Target, a transcription regulator PadR N-terminal domain-containing protein from Actinomycetes: MYRMVPTSDIVLTQLRKGVVEYCVLACLRSGPAYGLELAERLGSDSSLLTSEGTLYPLLSRVRQQGWVTTTQVPSAVGPPRRYYEITDEGRAALETFLATWSRFTTDVRTTLES

Starting antibody Fv, with VH and VL each numbered sequentially: VH: QVQLQESGPGLVKPSETLSLTCTVSGFSVSRAFLHWVRQAPGKGLEWLGVIVRSGQVFYNTPFTSRLTISVDTSKNQFSLKLSSVTAADTAVYYCARMLHNALAHWGQGTLVTVSS VL: EIVLTQSPDFQSVTPKEKVTITCRASQSIGKNLHWYQQKPDQSPKLLIKHASTLVSGIPSRFSGSGSGTDFTLTINSLEAEDAATYYCQQFDWGTLTFGQGTKLEIK

All structures and binding outcomes here are predictions drawn from a modeled interface, not measurements.

## Mutant 1

VH N101 hydrogen-bonds to target T71 and the backbone of T70, while VL F91 rests against T71. What happens with N to Q at VH position 101 and F to P at VL position 91?

Result: Predicted binding is sharply reduced, and no reliable pose emerges. Proline may distort the VL loop, or glutamine may overreach the hydrogen-bond partners, but their effects cannot be separated.

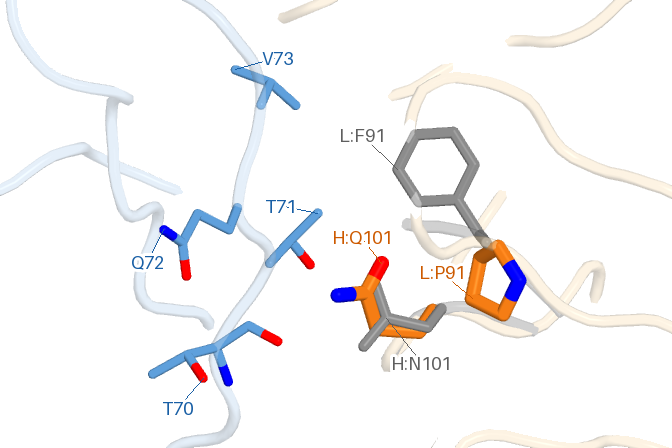
VH N101 to Q and VL F91 to P on the parent's pose, with old side chains gray, new ones orange, and target T70, T71, Q72 and V73 blue. These views use one predicted model apiece and draw its polar contacts as dashes; the text goes by what most predictions agree on, which may be fewer bonds.

## Mutant 2

VH H100 lies against target T69, E85 and T87, hydrogen-bonding to T69 and, through its backbone, to E85. How does H to D at position 100 fare?

Result: Computed binding goes down, and the pose is uncertain. Aspartate would bring a negative charge near target E85, so repulsion is a plausible cause.

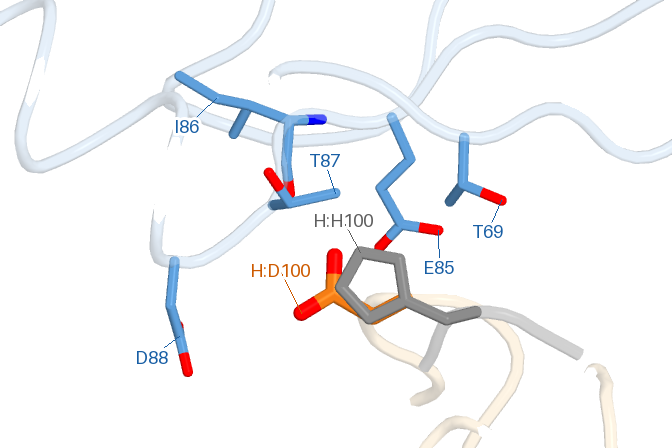
VH H100 to D near target T69, E85 and T87.

## Mutant 3

VH Q56 donates a hydrogen bond to the backbone of target P74. What does Q to R at position 56 do?

Result: It is expected to hurt badly. No dependable pose shows why, though the longer, positive side chain may be repelled by nearby target R81.

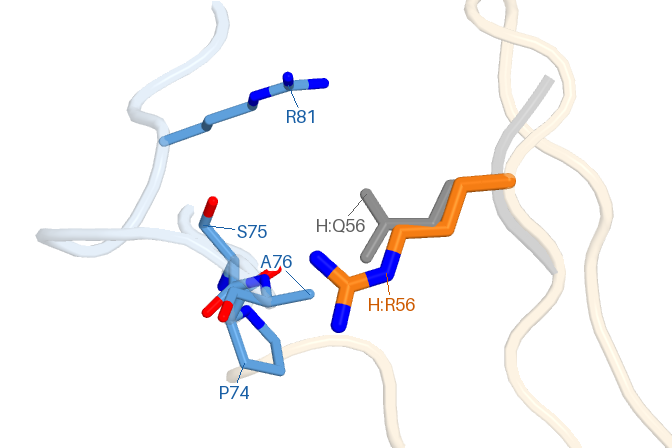
VH Q56 to R on the parent's pose, beside target P74 and R81.

## Mutant 4

VH R31 touches target S30 and hydrogen-bonds to it. What follows from R to N at position 31?

Result: Computed binding falls steeply, leaving the antibody's placement unclear. Asparagine can form hydrogen bonds too, but it may lack the reach or charge this site needs.

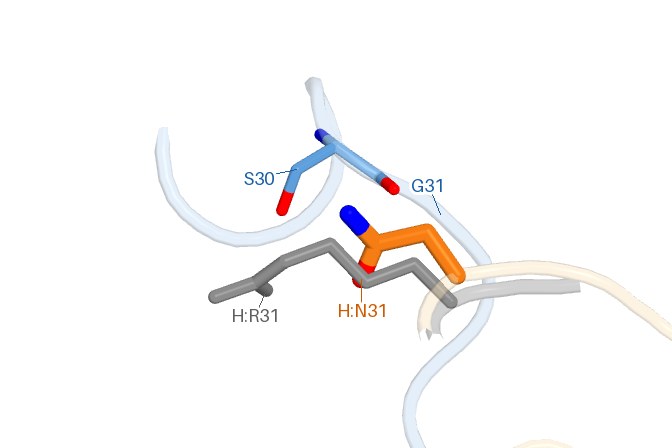
VH R31 to N on the parent's pose, beside target S30 and G31.

## Mutant 5

VH Q56 bonds to the target backbone at P74, and VH N101 to target T70 and T71. What if Q to I at position 56 accompanies N to R at position 101?

Result: The pair is predicted to be highly damaging and gives no trustworthy pose. Isoleucine's side chain cannot hydrogen-bond, though its share of the loss is unknown.

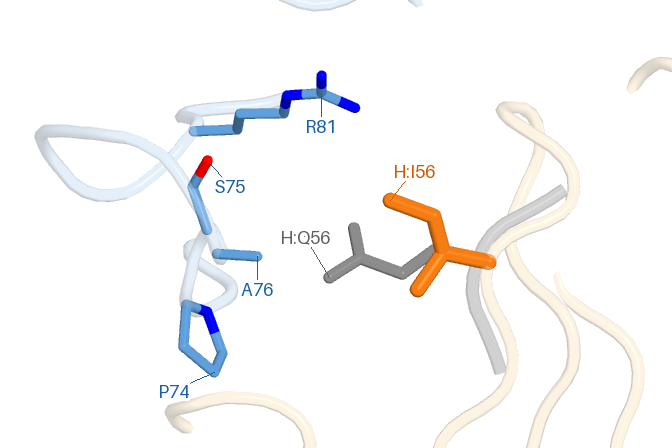
VH Q56 to I on the parent's pose, near target P74 and R81.

## Mutant 6

VH R31 bonds to target S30, while VL G94 only grazes target Q72, V73 and P74. What comes of R to Y at VH position 31 with G to H at VL position 94?

Result: Predicted binding is greatly reduced, with no settled pose. Tyrosine may be a poor substitute for arginine's flexible, charged tip, or histidine may crowd the VL loop.

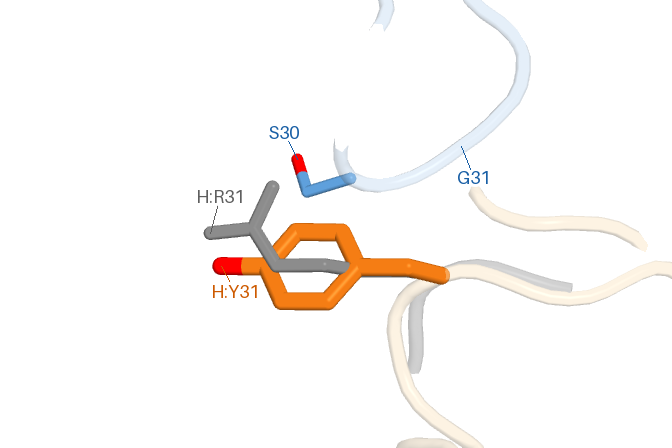
VH R31 to Y on the parent's pose, near target S30 and G31.

## Mutant 7

VH N101 hydrogen-bonds to target T70 and T71. How does N to R at position 101 behave alone?

Result: This mutation is enough to send computed binding far down. The pose is unresolved, but arginine's broad guanidinium group may fit poorly against this target strand.

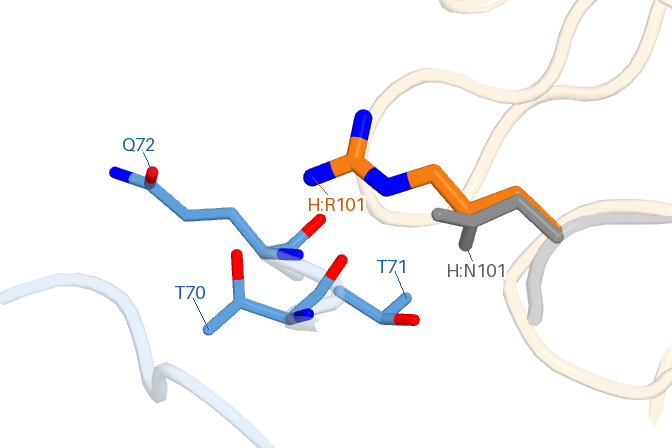
VH N101 to R on the parent's pose, beside target T70, T71 and Q72.

## Mutant 8

VH F33 nestles among target P32, T71 and Y83. What is the effect of F to M at position 33?

Result: It is expected to hurt severely, and no convincing pose appears. Methionine is also hydrophobic, which suggests that this patch favors the broad, rigid face of a ring.

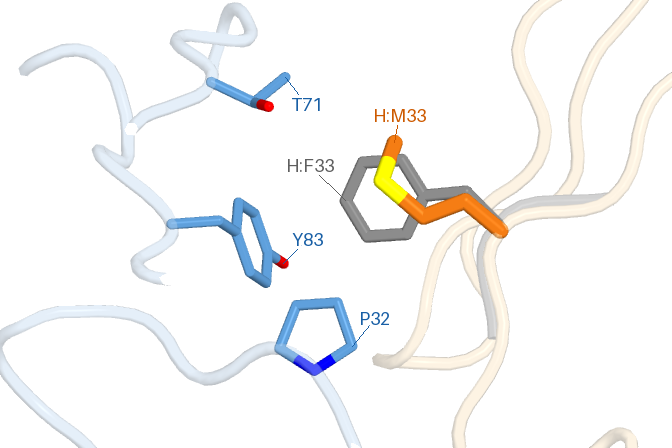
VH F33 to M on the parent's pose, among target P32, T71 and Y83.

## Mutant 9

VH R53 lies against target E37, forms a salt bridge with it, and hydrogen-bonds to the backbone of P32. Where does R to N at position 53 lead?

Result: Predicted binding is greatly improved, and this mutant becomes the parent. N53 keeps the P32 bond without the salt bridge. VL W93 gains a hydrogen bond to target T71, while VH N101 loses its own, VL F91 stops packing there, and VH S54 loses its bond to target R81. The compact amide may seat more easily, but the contacts do not readily explain so large a gain.

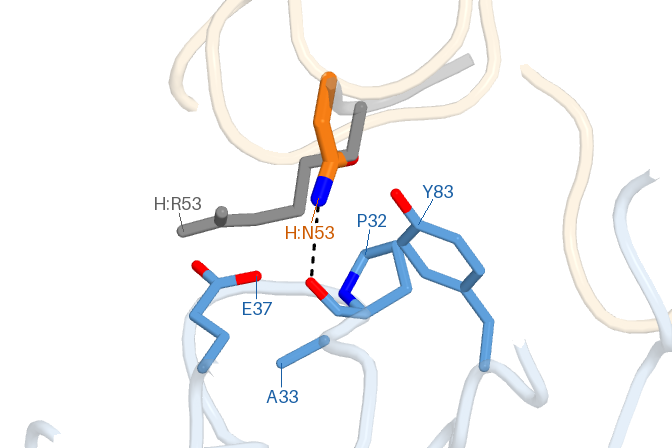
VH R53 to N beside target P32 and E37.

## Mutant 10

In the new parent, VH N101 only brushes target T71. What does N to K at position 101 bring?

Result: Computed binding goes up, and the mutation is carried forward. K101 presses against target T71, VL F91 now packs against T71 and V73, and VL W93 trades its T71 hydrogen bond for contact with Q72. Lysine's slender chain may fit where arginine's broad tip does not, although arginine is tested only in the earlier parent.

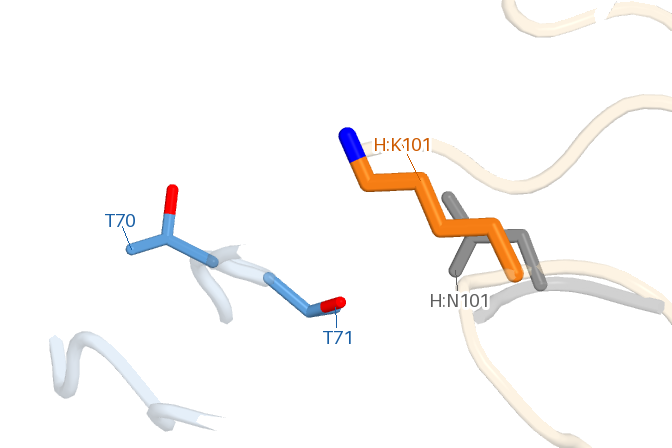
VH N101 to K beside target T70 and T71.

## Mutant 11

VH K101 and VL F91 both lean on target T71, and F91 also reaches V73. What about K to L at VH position 101 with F to V at VL position 91?

Result: The combination is predicted to be very damaging. L101 hardly reaches T71, V91 makes no lasting target contact, and VL W93 loses its packing with target Q72 and P80. The shorter side chains probably leave a gap, which a new salt bridge from VH R31 to target E37 does not offset.

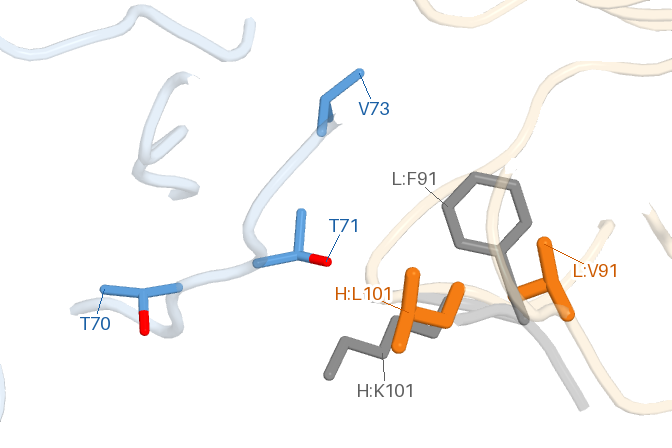
VH K101 to L and VL F91 to V near target T70, T71 and V73.

## Mutant 12

VH S54 has no persistent target contact, while VL W93 covers target Q72, P74 and P80. How do S to G at VH position 54 and W to Y at VL position 93 fare together?

Result: They are expected to help, and both enter the parent. Y93 keeps tryptophan's partners and adds target V73, G54 has no lasting contact, and VH R31 gains packing against target S30. The smaller ring may fit better, or glycine may relax its loop; neither can be credited alone.

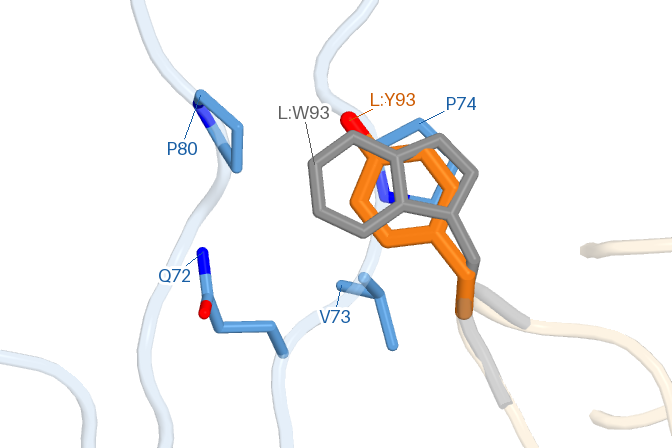
VL W93 to Y against target Q72, V73, P74 and P80.

## Mutant 13

VH H100 contacts target T69, E85 and T87, with side-chain hydrogen bonds to T69 and the I86 backbone. VL F91 rests on target T71 and V73. What follows H to V at VH position 100 plus F to M at VL position 91?

Result: Predicted binding is reduced. V100 retains the T69 packing and a backbone bond to E85, but its side chain cannot hydrogen-bond, and M91 merely skims T71. Losing either ring could account for the decline.

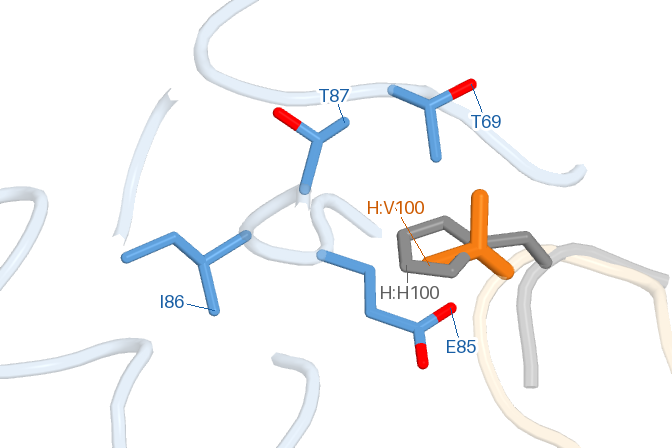
VH H100 to V near target T69, E85, I86 and T87.

## Mutant 14

VH R31 now hydrogen-bonds to target S30 and the backbones of C27, G31 and P32. VH Q56 bonds to target R81 and the P74 backbone. What happens with R to T at position 31 and Q to W at position 56?

Result: Computed binding drops sharply, without a credible pose. Threonine is probably too short to maintain arginine's network, and tryptophan's bulk may add to the cost.

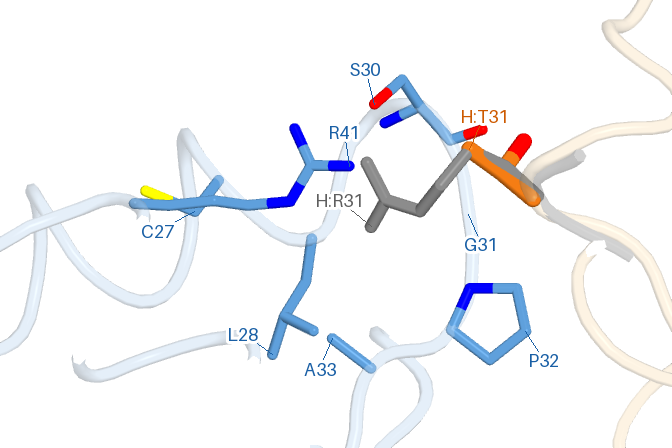
VH R31 to T on the parent's pose, near target C27, S30, G31 and P32.

## Mutant 15

VH F33 still sits against target P32, T71 and Y83. What does F to V at position 33 do?

Result: Predicted binding is much reduced. Of those partners, V33 keeps only Y83, and VL F91 loses its packing with target V73. Like methionine, valine seems unable to replace the ring's broad surface.

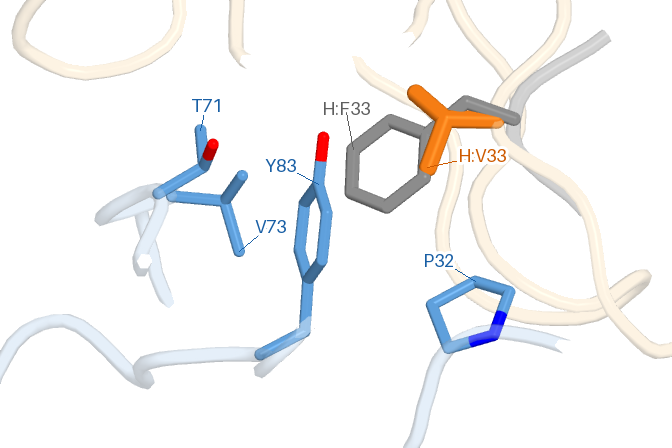
VH F33 to V among target P32, T71 and Y83.

## Mutant 16

VH Q56 bonds to target P74 and R81, and VL Y93 spans target Q72, V73, P74 and P80. What comes of Q to E at VH position 56 with Y to M at VL position 93?

Result: Predicted binding is essentially unchanged, so the parent stays. E56 forms a salt bridge with R81 but gives up the P74 bond, possibly an even trade. M93 covers the same residues as tyrosine.

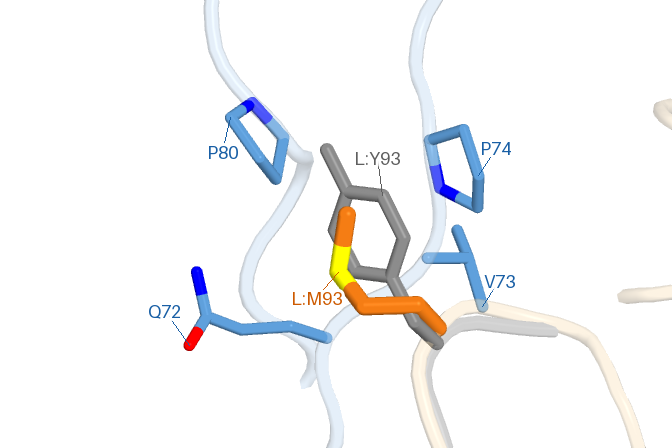
VL Y93 to M against target Q72, V73, P74 and P80.

## Mutant 17

VH F58 lies over target V73 and P74. How does F to L at position 58 compare?

Result: It is predicted to be tolerated, with no clear gain, and is not kept. L58 reaches both residues, suggesting that hydrophobic contact matters more here than aromatic character.

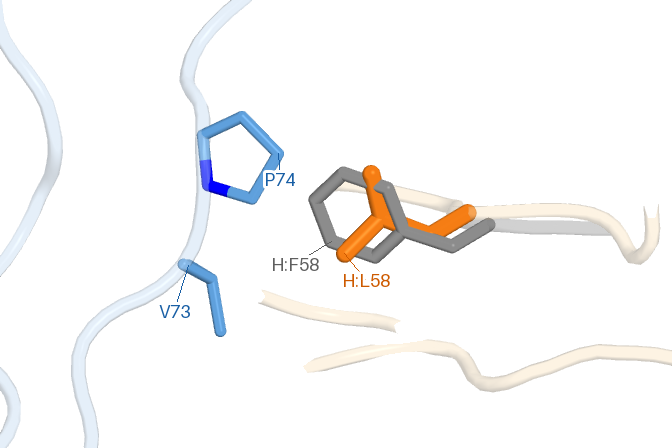
VH F58 to L beside target V73 and P74.

## Mutant 18

VH A32 makes only glancing contact with target P32. What is the effect of A to W at position 32?

Result: Computed binding stays about level, and the parent is retained. W32 packs along target S30, G31 and P32 and bonds to the S30 backbone. Meanwhile, VH F33 exchanges target P32 for V73, and VH Q56 stops packing against target R81, so gains and losses may cancel.

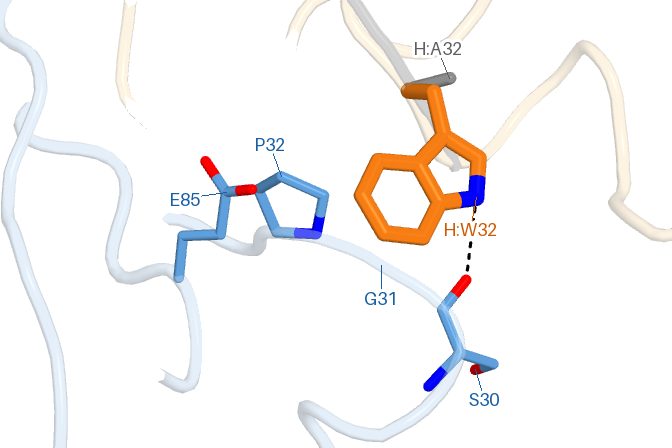
VH A32 to W near target S30, G31 and P32.

## What the predictions favor

The best design is mutant 12, whose predicted binding is far above that of the start. In VH it carries R to N at position 53, S to G at position 54 and N to K at position 101, and in VL, W to Y at position 93.

Its sequence: VH: QVQLQESGPGLVKPSETLSLTCTVSGFSVSRAFLHWVRQAPGKGLEWLGVIVNGGQVFYNTPFTSRLTISVDTSKNQFSLKLSSVTAADTAVYYCARMLHKALAHWGQGTLVTVSS VL: EIVLTQSPDFQSVTPKEKVTITCRASQSIGKNLHWYQQKPDQSPKLLIKHASTLVSGIPSRFSGSGSGTDFTLTINSLEAEDAATYYCQQFDYGTLTFGQGTKLEIK

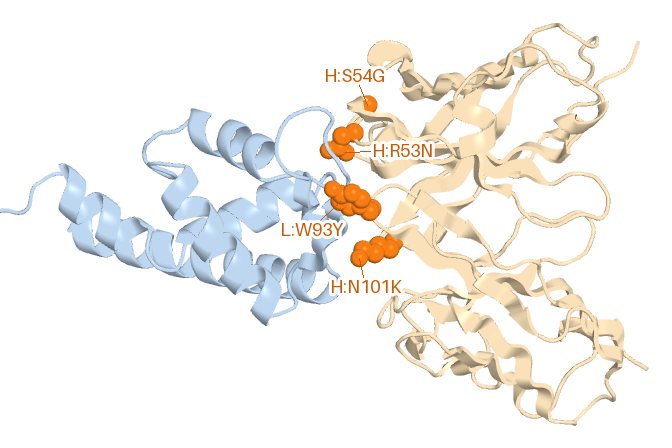
The final complex, with the target pale blue, the binder pale orange, and side chains that differ from the start as orange spheres.

Around the target loop from S30 to P32, the predictions favor a long hydrogen-bond donor, arginine, at VH 31 and a compact amide at VH 53, where asparagine bonds to target P32 and E37. VH 33 does best with an aromatic ring spanning target P32, T71 and Y83, and VH 100 with histidine, which both packs and hydrogen-bonds near target T69 and E85.

Along target T71 to P74, they favor close packing by VH K101, VL F91 and VL Y93, with a hydrophobic residue, phenylalanine or leucine, at VH 58. VH 56 suits a polar partner for target R81: glutamine, or glutamate when accompanied by methionine at VL 93.

They argue against a short side chain at VH 31, removing the ring at VH 33, shrinking VH 101 and VL 91 together, and, in the starting design at least, arginine at VH 101. They also disfavor charges that match a target neighbor, such as aspartate at VH 100 or arginine at VH 56. An added salt bridge or a larger side chain does not by itself improve predicted binding, so each is best weighed against the contacts it displaces.